# Shaping a minibinder for a bacterial sugar transferase

A phenylalanine sits at the very end of the target chain shown here, offering both an aromatic ring and a free stretch of backbone. The target is a bacterial UDP-N-acetylglucosamine:LPS N-acetylglucosamine transferase, and the binder has 72 residues and three helices.

Target: MKKDIKICLVGSSGGHLTHLYLLKDFWEEYDRFWVTFDKDDANSVLEYEKKYYCYFPTNRNIKNLFKNTMLAIKVLKKEKPDLIISSGAAVAVPFFYIGKLFGAKTVYLEVFDRIDSPTLTGKLVKPVTDKFLVQWEELEKIYKNSKNIGGIF

Starting binder: QLSREYVLELFERRIKYYYYFPKDIDFDDVYSFGPKTEKELEEHLRRIRNAPRNSLKTVKELMEEVLKELDL

The two are predicted to dock like this:
């Protein structure tokens, strides 16, 4: 069985969660847990999934950045995932940086709605991302050494 | 499973929302948001609607390759 690794899937709700959910045919075969917002869409989609709730809003909120960093330390120390996957938004930053400290591999999927401009989260996590995935050719030039996987849907 | 049309509508609504309501821009879009004019918005939406799928490999195959490249 391909259950020798544990995967952390971290993302905000809405479109970022949708990106991670579109990877379902991949992650459903692995031991996994989620970090996302306590919101109706996330709870519906992830009803039977193991999940931790992170703090929101994350836009221009230093207090919640600190809280999510403390959460990342607690959750990642407890769960000890081998791989962390995210498509954003800001909550990915503390989980990627703390995850690297704990020895996890990191995979970031840049969002589909960005054709030729980077996201702030993407720029911030790039230095600690082991595989940076893009869906548009234009982003290959912006994110050096990224992997273009094309559209995922 | 989510349909392609549904997913495209989600992203089109998000792009339009931030174009017309820039004060509500989320964390990622503060750094750099794509379209700045109506012409750029229309082109962005057109590209989103007409984006080709990766027809050679499934998502599962692509992600398994990523795992292999990470020695996992």

Nothing here is measured in a lab: every structure and outcome is computed. Mutations are always in the binder, and each variant is built on, and compared with, the best design so far.

## V7→Q + L8→Y

In helix 1, V7 touches the target's L22 and terminal F153, while L8 touches its F112 and F153. True or false: these mutations strengthen predicted binding.

False; it is essentially unchanged, and the starting design stays. Q7 keeps only F153 and Y8 only F112. A new backbone hydrogen bond from binder P52 to target G151 may offset the losses.

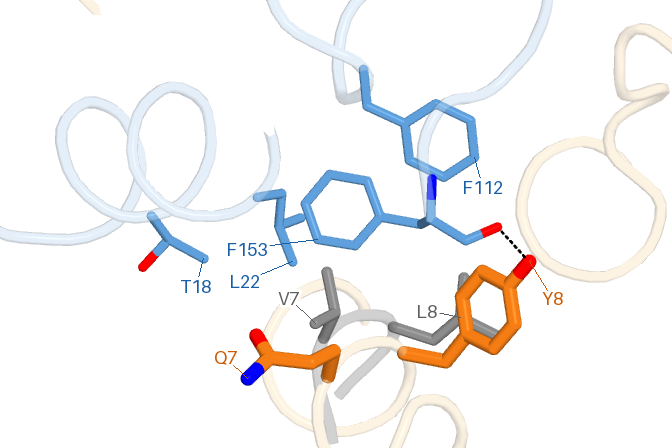
V7→Q + L8→Y near target L22, F112 and F153, with old side chains gray, new ones orange and target residues blue. These views use one predicted model apiece and draw its polar contacts as dashes; the text goes by what most predictions agree on, which may be fewer bonds.

## H44→N + I48→M

In helix 2, H44 hydrogen-bonds to the backbone of target D113 and touches I115; I48 rests against the target's F112, D113 and I115. Weaker or stronger in the prediction?

Neither, so nothing is carried forward. N44 loses the hydrogen bond, and M48 trades I115 for target W136. Methionine probably serves as another greasy side chain on this patch.

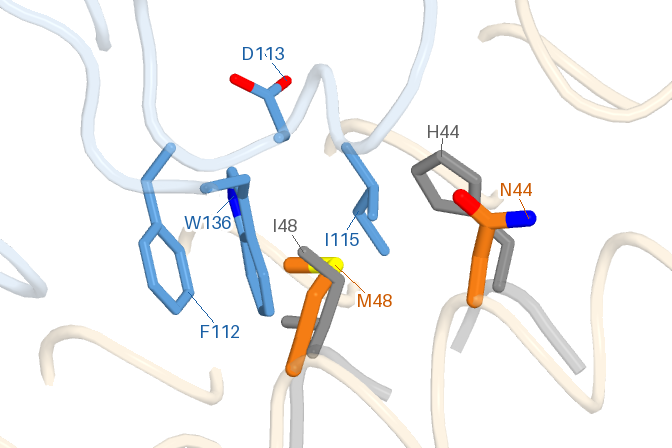
H44→N + I48→M beside target F112, D113, I115 and W136.

## Y18→R + L70→I

Y18, in helix 1, has no lasting contact; L70, in helix 3, lies against the target's K105, D130 and K131. Can you tell me whether this variant loses or gains predicted affinity?

It gains, becoming the best design so far. R18 forms a salt bridge with target D113 and hydrogen-bonds to its backbone, despite the positive target R114 nearby. I70 keeps the same neighbors. The new charge pair is a plausible cause, though neither mutation is tested alone.

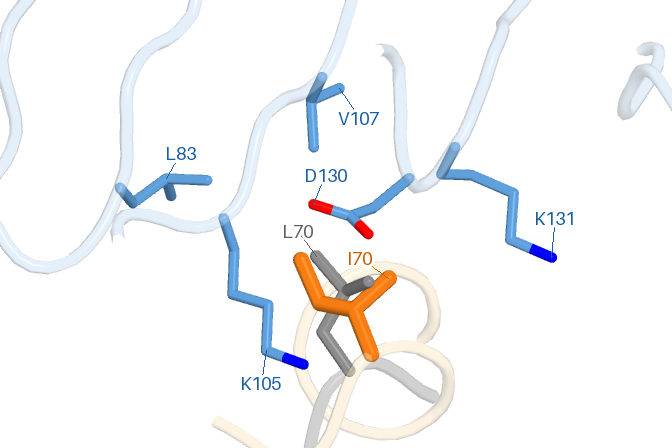
L70→I among target L83, K105, V107, D130 and K131.

## A51→K + N54→V

In the loop after helix 2, A51 touches the target's F112 and W136, and N54 hydrogen-bonds to the backbone of its I149 and G151. Is predicted binding preserved?

Yes, essentially, and the best design so far stands. K51 keeps both aromatic neighbors and adds a hydrogen bond to the backbone of target Q135, while V54 lets go of the target. Gain and loss may cancel.

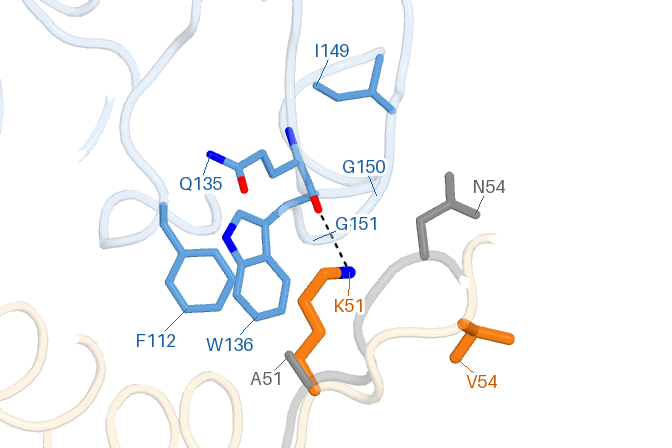
A51→K + N54→V near target F112, Q135, W136, I149 and G151.

## R47→E + I48→N

These helix 2 residues both touch the target's I115 and W136. R47 also pairs with target E138, and I48 reaches target F112. Would you keep this variant or drop it?

Drop it; predicted binding suffers badly. Neither new residue holds a contact, and the binder shifts its pose. Glutamate likely repels E138, while asparagine, unlike methionine, suits a hydrophobic patch poorly.

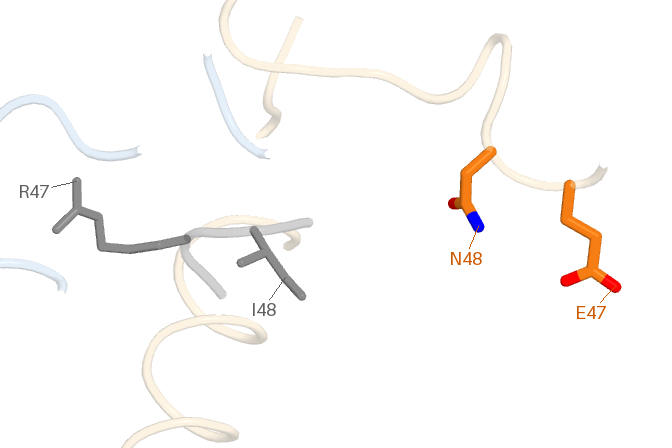
R47→E + I48→N, with the old binder overlaid on the new pose and no target residues drawn.

## I15→N + E64→L

I15, in helix 1, leans on target D113. E64, in helix 3, touches target F26 and hydrogen-bonds to Y30. True or false: this pair strengthens predicted binding.

False; it weakens, and the variant is set aside. N15 gains a hydrogen bond to D113, but binder R18 loses its bond to that residue's backbone. L64 cannot hydrogen-bond to Y30. Either loss could contribute.

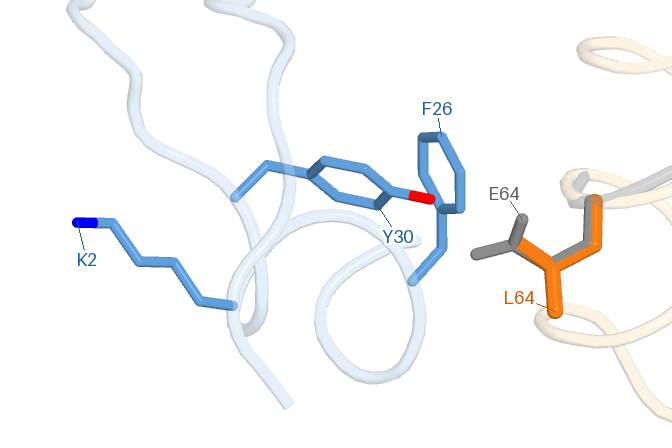
E64→L beside target K2, F26 and Y30.

## A51→K + R53→G

Back in the loop, A51 sits against the target's F112 and W136, and R53 against its F153. Do you expect the model to make this binder weaker or stronger?

Stronger, and both mutations are carried forward. K51 again bonds to the backbone of target Q135, and G53 makes a backbone-to-backbone hydrogen bond with F153. Glycine's flexibility may allow the closer approach. Since A51→K brought no gain alongside N54→V, either glycine helps or keeping N54 lets the lysine pay off.

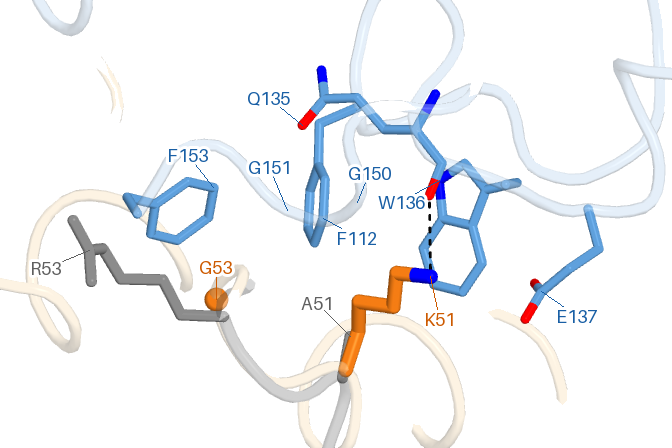
A51→K + R53→G near target F112, Q135, W136 and F153.

## R4→V + D29→W

R4, in helix 1, lies against target F153 and hydrogen-bonds to its backbone. D29, in the loop after that helix, forms a salt bridge with target R114. Is predicted affinity lost or gained?

Lost, by a wide margin, so the variant is discarded. V4 still touches F153 but lacks the hydrogen bond, and W29 only grazes R114. Binder G53 and N54 also lose backbone-to-backbone bonds, suggesting that the hold on the target's tail loosens.

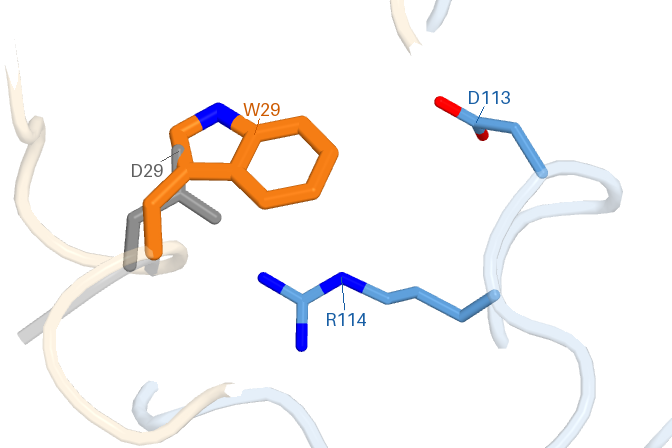
D29→W beside target D113 and R114.

## I25→L + S32→N

Both lie in the loop after helix 1. The backbone of I25 hydrogen-bonds to target N59, and S32 just brushes target R114. Does predicted binding survive?

Yes, about unchanged, and neither mutation is adopted. L25 gives up the bond and only skims target R60, while N32 has no persistent partner. These side chains seem to contribute little.

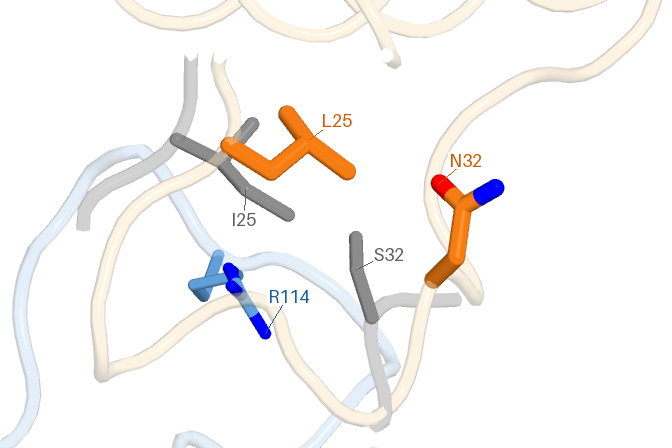
I25→L + S32→N, shown with target R114.

## R4→K + D26→T

R4 holds target F153 by contact and a hydrogen bond, while loop residue D26 lightly touches target N59. On the prediction, keep or drop?

Drop it; modelled binding falls sharply. Neither K4 nor T26 engages the target, and binder N54 loses its bonds to target I149 and G151. Positive charge alone seems insufficient at position 4, where arginine's broad hydrogen-bonding tip may matter.

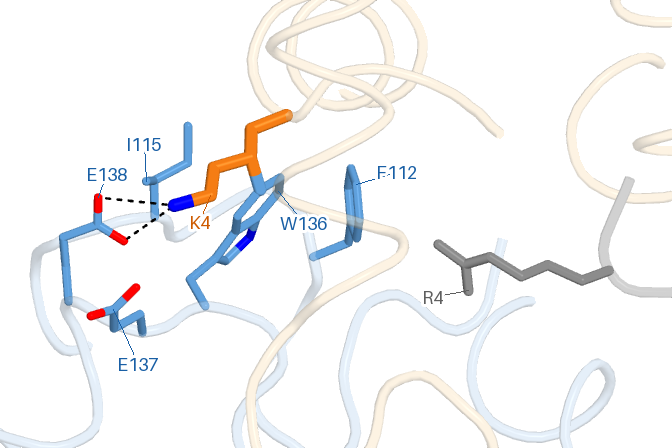
R4→K near target F112, I115, W136 and E138, with the old binder overlaid on the new pose.

## F11→I + E64→K

F11, in helix 1, sits among the target's H19, F112, D113 and F153. E64 touches target F26 and bonds to Y30. True or false: predicted binding strengthens.

True, and this becomes the best design so far. I11 keeps the same neighbors with a smaller side chain. K64 retains the Y30 bond and forms a salt bridge with target E29, although target K2 is close. Complementing E29, which neither glutamate nor leucine can do, may help, but the two mutations are not separated.

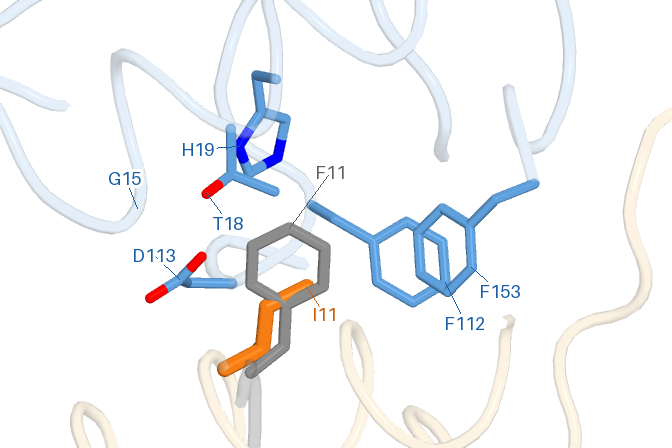
F11→I among target H19, F112, D113 and F153.

## R4→V + D26→L

R4 still grips target F153, and D26 now hydrogen-bonds to target N59. Is the modelled binding weaker or stronger?

Weaker, so the variant is not kept. V4 touches F153 without a hydrogen bond, L26 scarcely meets N59, and binder N54 again loses its bonds. Every variant replacing R4 fares worse, which implicates the arginine, though each carries a second mutation.

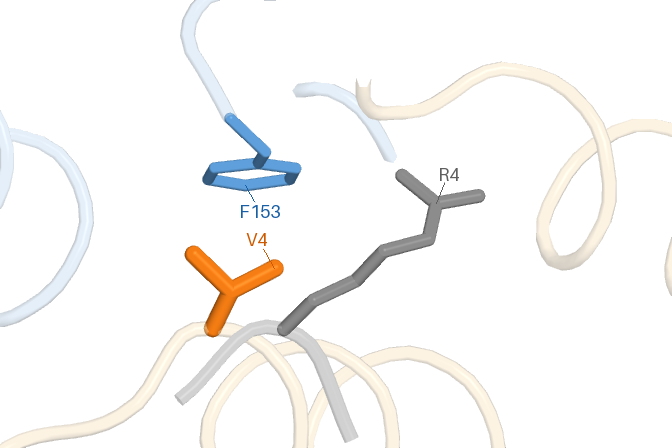
R4→V beside target F153.

## F27→Y + I70→Y

Loop residue F27 nestles among the target's N59, A90, L120 and L124, its backbone bonded to N59. I70 rests on the target's K105, D130 and K131, its backbone bonded to K105. Would you say predicted affinity rises or falls?

It falls, and both mutations are left behind. Y27 trades L124 for target R60, and Y70 bonds to the backbone of D130 instead of to K105. A hydroxyl may sit poorly in the largely greasy pocket around position 27.

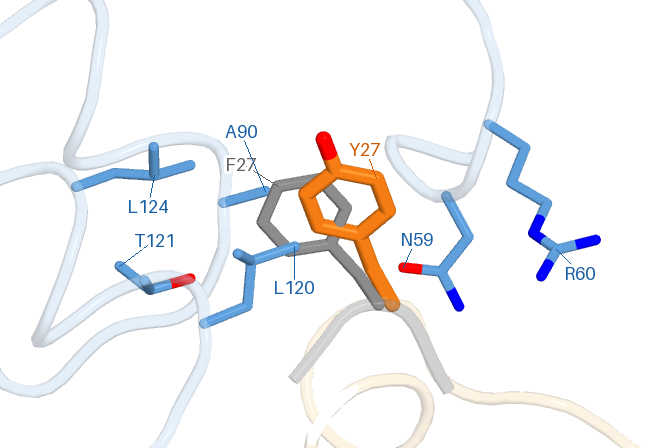
F27→Y among target N59, R60, A90, L120 and L124.

## Y31→F + N54→Y

In the binder's loops, Y31 touches the target's L120 and K123, and N54 bonds to the backbone of its I149 and G151. Is binding preserved in the model?

No, it is reduced, so the variant is passed over. F31 loses K123, Y54 only grazes G151, and binder G53 loses its bond to target F153. Valine was tolerated at 54 in an earlier design, so tyrosine's bulk or the change at 31 may matter more than asparagine's missing bonds.

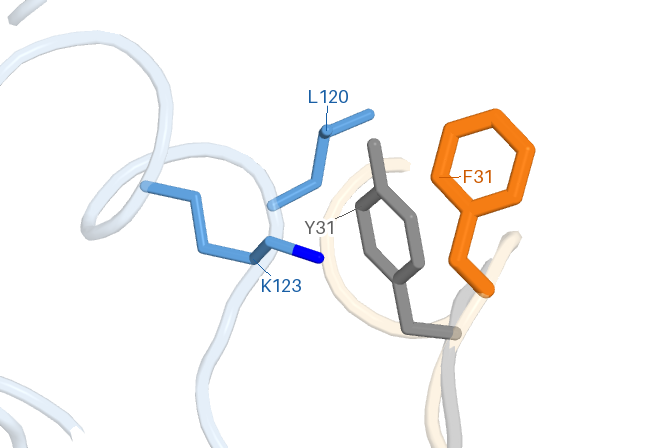
Y31→F beside target L120 and K123.

## V7→Q + F27→Y

V7 touches the target's L22 and F153, and F27 fills the pocket by its A90, L120 and L124. Would you keep this one?

Drop it; predicted binding is far weaker. Q7 loses L22, while Y27 keeps its neighbors but loses the backbone bond to target N59. Both variants with Y27 suffer, whereas Q7 was tolerated earlier, so suspicion falls on tyrosine. The contacts do not explain the size of the drop.

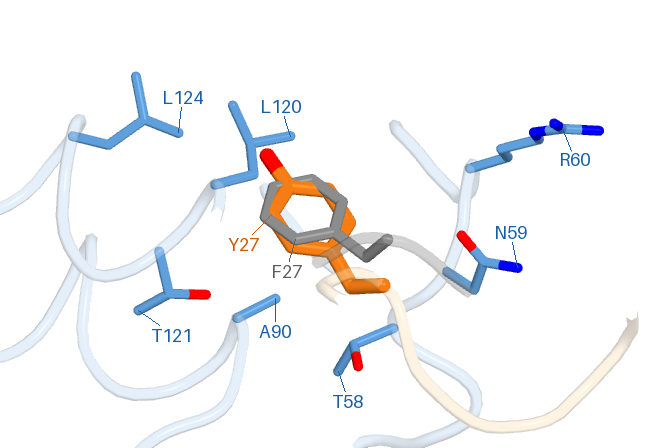
F27→Y surrounded by target N59, A90, L120 and L124.

## D28→L + H44→R

Loop residue D28 hydrogen-bonds to target T121 through both that residue's side chain and backbone, and also bonds to the target's R114 and L120. H44 bonds to the backbone of target D113 and touches I115. True or false: predicted binding improves.

False; it weakens greatly, and the variant is rejected. L28 keeps backbone bonds to L120 and T121 but has no carboxylate to offer, and binder F27 slips away from target A90 and L124. R44 retains only I115. Asparagine at 44 lost the same bond without evident cost, so losing D28 is the likelier cause.

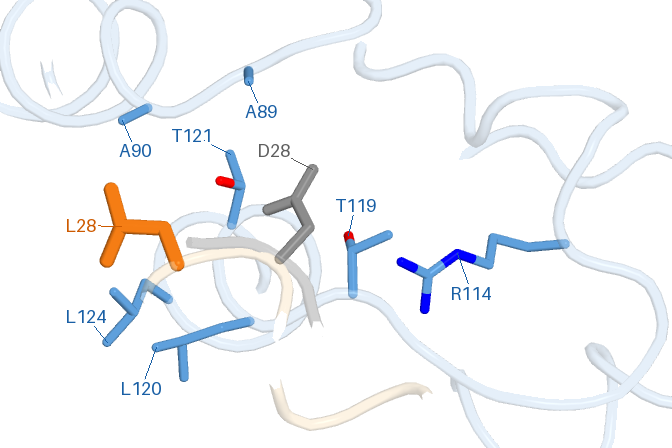
D28→L near target A90, R114, L120 and T121.

## What this target wants

The best design overall carries F11→I + Y18→R + A51→K + R53→G + E64→K + L70→I. It is predicted to bind far better than the start, with a confidently modelled interface.

Final binder: QLSREYVLELIERRIKYRYYFPKDIDFDDVYSFGPKTEKELEEHLRRIRNKPGNSLKTVKELMKEVLKEIDL

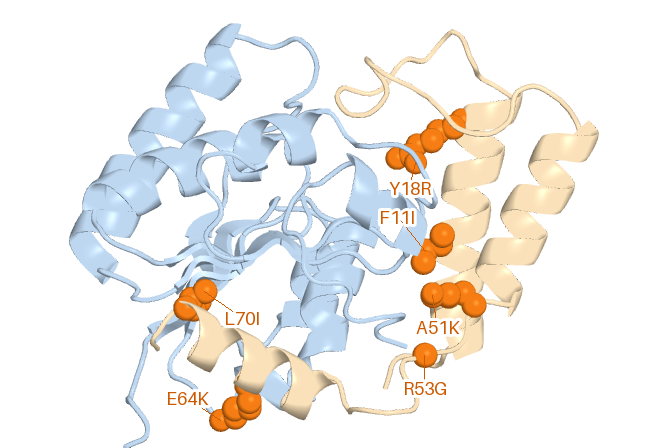
The final complex, with the target pale blue, the binder pale orange and the mutated side chains as orange spheres.

The predictions favor holding the target's terminal F153 with binder R4 and the backbone of G53, with K51 and N54 bonding to target backbone nearby. They favor hydrophobic side chains at binder positions 11 and 48, against target F112, and binder F27 beside target L120 and L124, with D28 bonding to target T121. Helix 3 lays V59, M63, V66 and L67 along a largely hydrophobic surface, though these go untested.

Positive side chains are favored opposite the target's acids: binder R14 and R18 at D113, R47 at E138, and K64 at E29. Binder positions 25 and 32 appear forgiving.

Because mutations come in pairs, each assignment is an inference. Still, the predictions argue against replacing the binder's R4 or D28, placing tyrosine at 27, or combining an acid at 47 with a polar residue at 48.